The target is [ribosomal protein bS18]-alanine N-acetyltransferase from Actinomycetota.

Target sequence: MIITHARGTDLADILELERSGFEASEQWSEAAWAEELDSPDRCVLARLDRDARIIGVATFSCVEDVADLLRVVVHPEVRGHGVGASLVRAGLEWAAAVGAQRMLLEVRPDNEPAVALYRRLGFEPVTTRRDYYGPDRHALVMLRGLGGDDTWAVA

Starting binder sequence: MKVRFASKREVLAYLLGRFEMFRAFSAARRELFPNSRRVTKGELEDLEENPDGSVTATFEGSVSDPSGTVYLTVTVTLDPDGTYDVEVSR

Folding the sequences together gives this model.
Amino acid sequence: MIITHARGTDLADILELERSGFEASEQWSEAAWAEELDSPDRCVLARLDRDARIIGVATFSCVEDVADLLRVVVHPEVRGHGVGASLVRAGLEWAAAVGAQRMLLEVRPDNEPAVALYRRLGFEPVTTRRDYYGPDRHALVMLRGLGGDDTWAVA
Amino acid sequence: MKVRFASKREVLAYLLGRFEMFRAFSAARRELFPNSRRVTKGELEDLEENPDGSVTATFEGSVSDPSGTVYLTVTVTLDPDGTYDVEVSR
Repeated sequence: MIITHARGTDLADILELERSGFEASEQWSEAAWAEELDSPDRCVLARLDRDARIIGVATFSCVEDVADLLRVVVHPEVRGHGVGASLVRAGLEWAAAVGAQRMLLEVRPDNEPAVALYRRLGFEPVTTRRDYYGPDRHALVMLRGLGGDDTWAVA
Repeated sequence: MKVRFASKREVLAYLLGRFEMFRAFSAARRELFPNSRRVTKGELEDLEENPDGSVTATFEGSVSDPSGTVYLTVTVTLDPDGTYDVEVSR
């Protein structure tokens, strides 16, 4: 199985994966995915199966020295098989290569599997964004350093 | 603007502010200039610890296309209890 950079020609396949992985109200639109694929400050990674079908996608941004994990979509049939972890690891490598010093993400605190996965990948909880998902529904913000000795240093 | 930080809380507020600035400017560009290429510039304008123990980071910048420019201010306030809020103004 291979991880590669997704391209504009992958848009239709990414939208099909999006529909398989999320309820309609949670799906990113065609316009949102098209923008991710066309943006120079984004990294969109796809994991392919042996038939070259996209079974997972993740998108990342990097502005100056701060990277962000923006979305991970994994086909339901291959969840729990390390696809999400492999995509995030590849994104961390990309972010370090382009000069990011750290990566941030947000996750629902009650999404215990995702929080556990991110902890195993070296992310630590650092704060909570109030009311991100609605009244009293906060987001947990997690942070990971990218190769320095001090995740808190800024240029 | 390069900033010398006095504490880990100031570093955290700065990092959260950059994160929230990026999100707010991207959303504003999509709303106001949907056919525009992404051109977002934001800079730290202020970073202070307040008397109540909170830390405030303020970022200012703009989104634009040939038809116009909209200026935005994004303010992150990190409270002593370890939570934060964001305010976006135009």

All structures and binding outcomes described here are computed predictions, not measurements.

## Variant 1: position 19

Q: Phe19, in the binder's helix, rests against target Asp68, Leu104 and Glu106. What does p.Phe19Met do?

A: It is predicted to boost binding, and this variant becomes the working design. Met19 still meets both acidic residues, though the Leu104 contact and binder Arg23's hydrogen bond to target Tyr132 drop out. A flexible side chain may fit this partly polar patch better than a rigid ring.

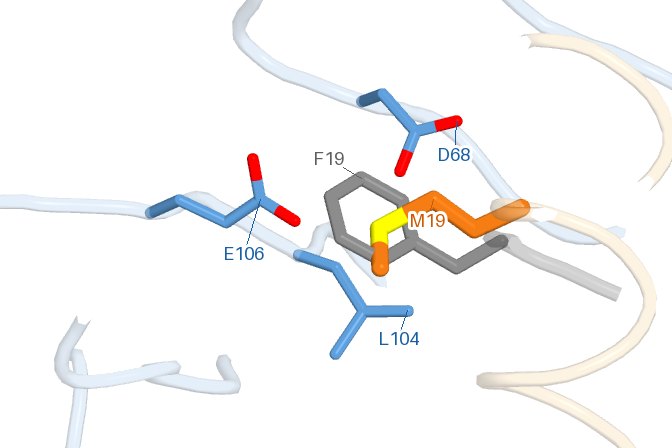
The p.Phe19Met swap, with the old side chain gray, the new one orange, and target Asp68, Leu104 and Glu106 blue. The close-ups each come from a single predicted structure, whose polar contacts are dashed; the text goes by what most predictions agree on, which may be fewer bonds.

## Variant 2: position 84

Q: Tyr84, in the binder's fourth strand, touches target Thr127, Thr128, Arg129 and Val141 and hydrogen-bonds to the target's backbone. How does p.Tyr84Gln fare?

A: It comes out far behind in the prediction and is dropped. The binder cannot be placed reliably, which suggests that the aromatic ring helps anchor this strand.

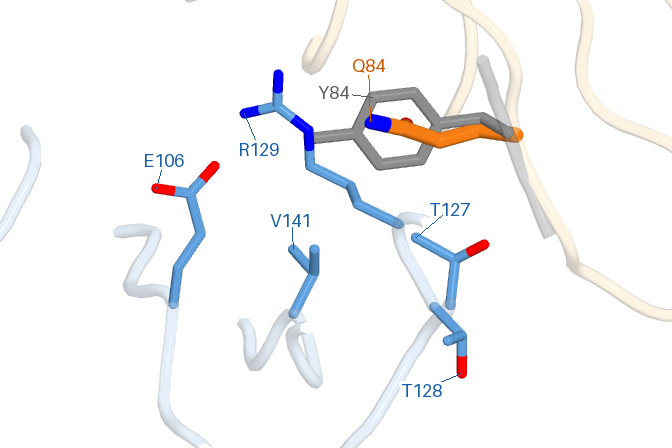
The p.Tyr84Gln swap beside target Thr127, Thr128, Arg129 and Val141.

## Variant 3: position 15

Q: Leu15, in the binder's helix, leans on target Arg102. What follows from p.Leu15Ser?

A: The variant comes out ahead in the prediction, so the swap is kept. Ser15 hydrogen-bonds to Arg102 and touches target Val66. Binder Tyr14 gains a hydrogen bond to target Asp65, while binder Arg18 loses its salt bridges. A small hydroxyl group probably suits the neighboring arginine better than leucine does.

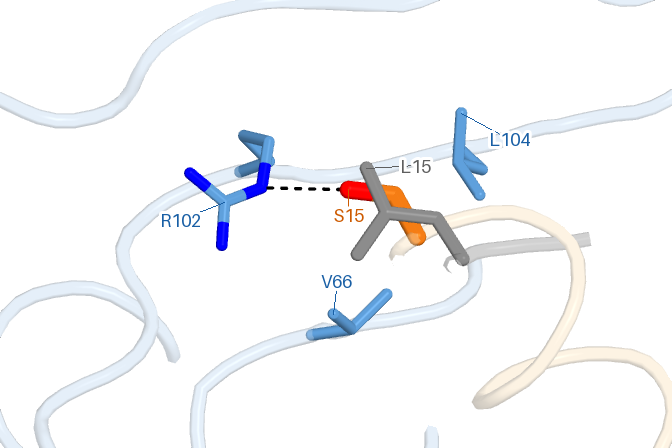
The p.Leu15Ser swap with target Val66, Arg102 and Leu104.

## Variant 4: position 16

Q: The next residue of the binder's helix, Leu16, contacts target Thr127. What happens with p.Leu16Trp?

A: It is predicted to diminish binding sharply, and Leu16 stays. No dependable arrangement of the complex emerges; tryptophan may be too bulky to lie against this target strand.

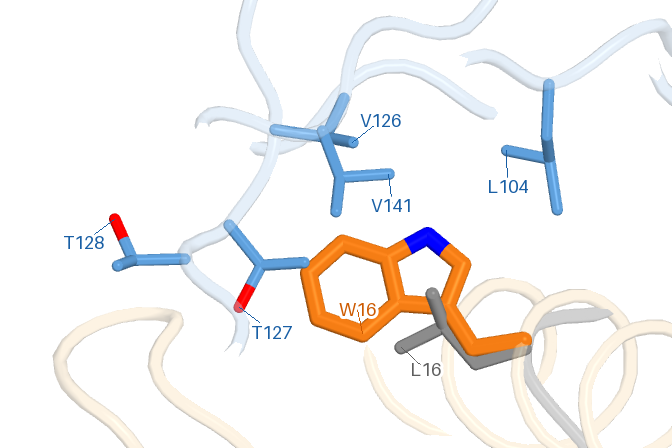
The p.Leu16Trp variant laid onto the earlier design's pose, near target Val126, Thr127 and Val141.

## Variant 5: position 26

Q: Ser26, further along the binder's helix, only grazes target Arg42. How does p.Ser26Arg compare?

A: The prediction puts it ahead, and it joins the working design. Arg26 sits near the similarly charged Arg42, so its own contacts do not explain the gain. A new contact between binder Arg37 and target Glu35 may contribute.

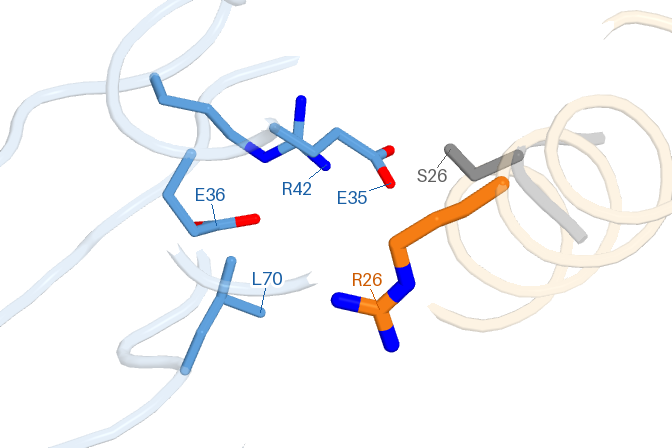
The p.Ser26Arg swap among target Glu35, Glu36, Arg42 and Leu70.

## Variant 6: positions 11 and 39

Q: Binder helix residue Val11 touches target Arg102 and Trp152, and binder loop residue Val39 touches target Pro40 and Asp41. What do p.Val11Leu and p.Val39Pro do together?

A: They are predicted to diminish binding, and neither is kept. Leu11 loses Trp152 and Pro39 loses Asp41. Either loss could loosen the fit, but their effects cannot be separated.

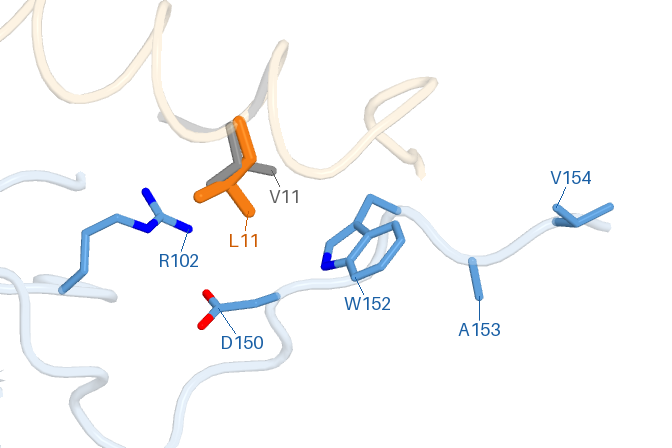
The p.Val11Leu swap near target Arg102 and Trp152.

## Variant 7: positions 18 and 46

Q: Binder helix residue Arg18 lies against target Glu64 and Val66, while Asp46, in the binder's first strand, has no lasting target contact. What about p.Arg18Lys with p.Asp46Ser?

A: The pair falls behind in the prediction and is set aside. Lys18 forms salt bridges with target Glu64 and Asp65, but binder Phe22 and Arg37 lose touch with target Leu70 and Glu35, respectively. The new charge pairs may not repay the lost packing, or Ser46 may affect the binder's fold.

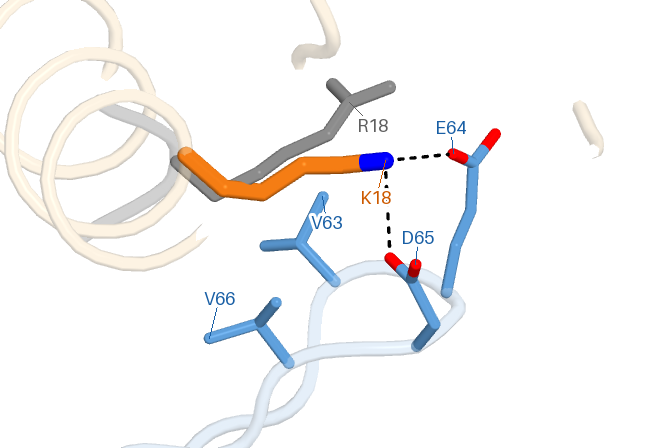
The p.Arg18Lys swap alongside target Val63, Glu64, Asp65 and Val66.

## Variant 8: positions 12 and 30

Q: In the binder's helix, Leu12 meets target Val126, and Arg30 lies along target Glu35 in a salt bridge. How do p.Leu12Phe and p.Arg30Lys fare?

A: They come out far behind in the prediction, leaving the working design unchanged. Phe12 adds a contact with target Leu143, and Lys30 keeps only the salt bridge. Binder Phe22 loses target Ser61 and Leu70, and binder Arg29 no longer bridges to Glu35. Either swap may have unsettled the helix's fit.

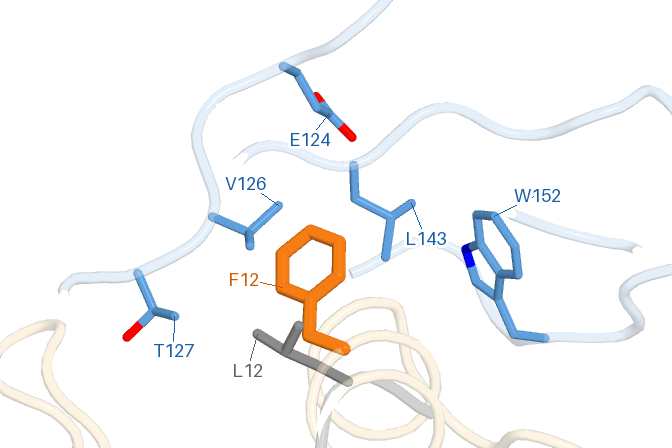
The p.Leu12Phe swap with target Val126, Leu143 and Trp152.

## Variant 9: positions 4 and 11

Q: Binder loop residue Arg4 brushes target Ala155, and binder Val11 contacts target Arg102 and Trp152. What results from p.Arg4Glu plus p.Val11Leu?

A: Binding is predicted to diminish, so both are discarded. Glu4 finds no stable partner, and Leu11 again loses Trp152. The repeat hints that valine's shape fits better, although the leucine swap is never tested alone.

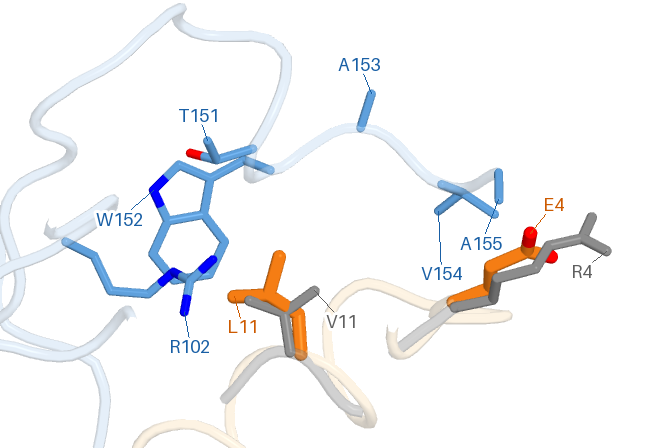
The p.Arg4Glu and p.Val11Leu swaps near target Arg102, Trp152 and Ala155.

## Variant 10: positions 11 and 14

Q: Binder Val11 sits against target Arg102 and Trp152; a helical turn away, binder Tyr14 hydrogen-bonds to target Asp65. What do p.Val11Ala and p.Tyr14Pro bring?

A: The prediction places this variant far behind, and it is dropped. Ala11 loses Arg102, and Pro14 makes no lasting target contact. Proline lacks a backbone NH and may distort the helix, though the alanine could share the blame.

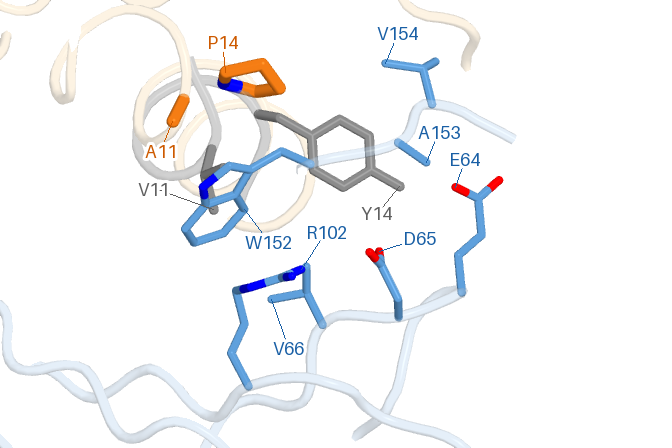
The p.Val11Ala and p.Tyr14Pro swaps with target Asp65, Arg102 and Trp152.

## Variant 11: positions 22 and 39

Q: Binder helix residue Phe22 nestles among target Arg42, Ser61, Val63 and Leu70, while binder Val39 meets target Pro40 and Asp41. How do p.Phe22Glu and p.Val39Pro compare?

A: They come out behind in the prediction and are not adopted. Glu22 forms a salt bridge with Arg42 but loses Ser61 and Leu70 and approaches the negative Asp41. Pro39 loses both loop contacts. The partly hydrophobic patch probably prefers a ring, though the proline may also cost something.

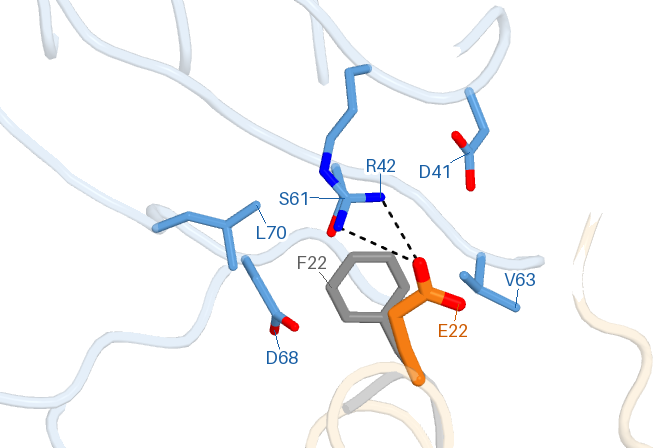
The p.Phe22Glu swap among target Asp41, Arg42, Ser61, Val63 and Leu70.

## Variant 12: positions 3 and 79

Q: Binder loop residue Val3 has no regular target partner, and Asp79, in the binder's third strand, forms a salt bridge with target Arg130. What is the effect of p.Val3Arg with p.Asp79Asn?

A: Together they are predicted to boost binding, and both enter the working design. Arg3 makes a salt bridge with target Asp65, while Asn79 only skims Arg130. The new bridge plausibly outweighs the lost one, since binder Asp81 and Asp85 still pair with Arg130, but neither swap is isolated.

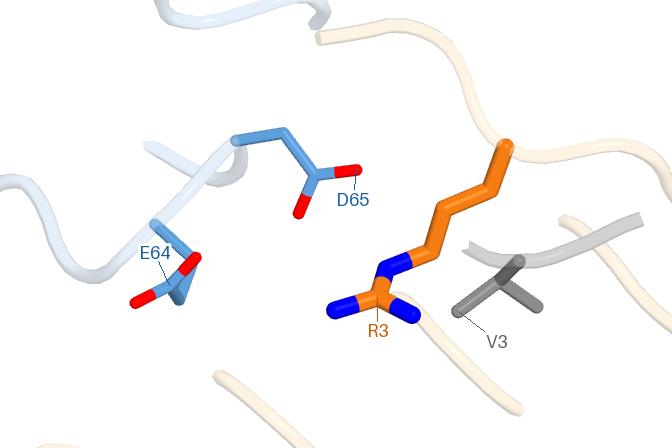
The p.Val3Arg swap near target Glu64 and Asp65, with the old binder laid onto the new pose.

## Variant 13: position 7

Q: Binder loop residue Ser7 makes glancing contact with target Val154. What does p.Ser7Asn do?

A: Predicted binding is essentially unchanged, and Ser7 stays. Asn7 touches Val154 just as lightly, so neither polar side chain seems to contribute much.

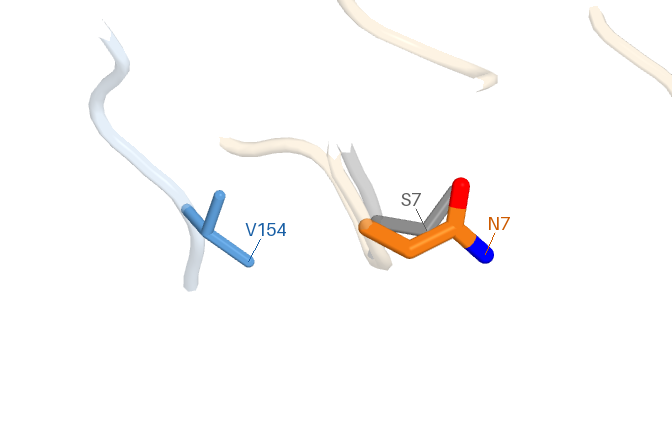
The p.Ser7Asn swap beside target Val154.

## Variant 14: position 85

Q: Asp85, in the binder's fourth strand, forms a salt bridge with target Arg130. How does p.Asp85Thr fare?

A: It is predicted to diminish binding and is not kept. Neutral Thr85 makes no persistent target contact, so the missing charge pair is the likely cause.

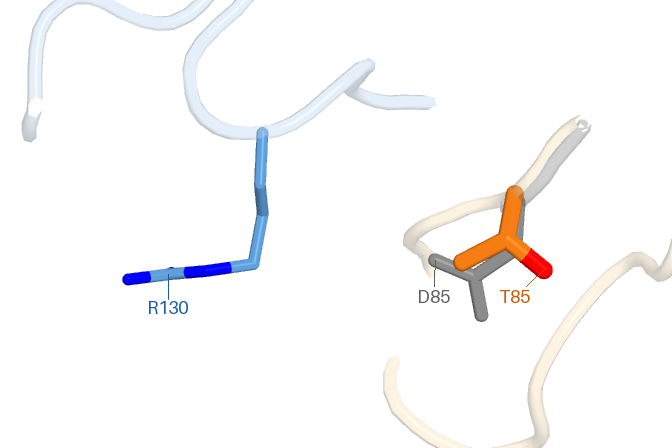
The p.Asp85Thr swap beside target Arg130.

## Variant 15: positions 37 and 82

Q: Binder loop residue Arg37 touches target Glu35 and forms a salt bridge with target Asp38. Gly82, in the binder's fourth strand, hydrogen-bonds through its backbone to target Thr127 and Thr128. What follows from p.Arg37Lys and p.Gly82Ile?

A: This variant lands far behind in the prediction and is dropped. Ile82 keeps the backbone bonds, but Lys37 disengages, and binder Val39 loses target Pro40 and Asp41. Lysine may hold this loop less well, or isoleucine may strain a site suited to glycine.

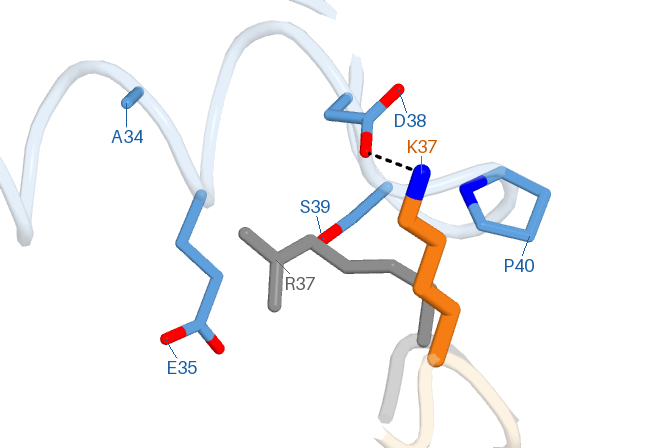
The p.Arg37Lys swap near target Glu35, Asp38 and Pro40.

## What the predictions favor

The best design is variant 12, which carries p.Val3Arg, p.Leu15Ser, p.Phe19Met, p.Ser26Arg and p.Asp79Asn. It comes out far ahead of the starting binder in the prediction, with a confidently modelled interface.

Final binder sequence: MKRRFASKREVLAYSLGRMEMFRAFRAARRELFPNSRRVTKGELEDLEENPDGSVTATFEGSVSDPSGTVYLTVTVTLNPDGTYDVEVSR

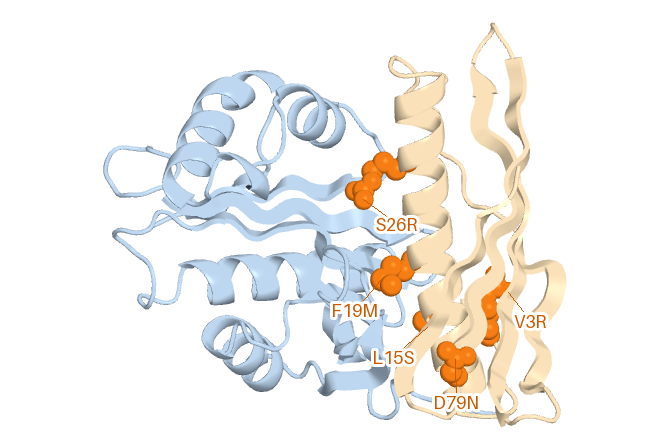
The whole final complex, with the target pale blue, the binder pale orange and side chains that differ from the start as orange spheres.

Along the binder's helix, the predictions favor a small polar residue at 15 beside target Arg102, flexible methionine at 19 beside target Asp68 and Glu106, and, for unclear reasons, arginine at 26. Leucine at 16 fares far better than tryptophan. Paired swaps give less direct support to keeping binder Val11, Leu12, Tyr14 and Phe22.

In the binder's fourth strand, which pairs with the target's backbone at Thr128, they favor aromatic Tyr84 and a negative charge at 85 facing target Arg130. Elsewhere, the best design sets arginines against acidic groups: binder Arg3 meets target Asp65, binder Arg23 meets target Asp68 and Glu106, and binder Arg29, Arg30 and Arg37 cover the target helix bearing Glu35 and Asp38.

The predictions argue against extra bulk at binder position 16, losing the ring at 84 or the charge at 85 and, more tentatively, proline at 14 or 39. Extra salt bridges do not guarantee a gain: several variants add them, lose packing around binder Phe22 and come out behind in the prediction.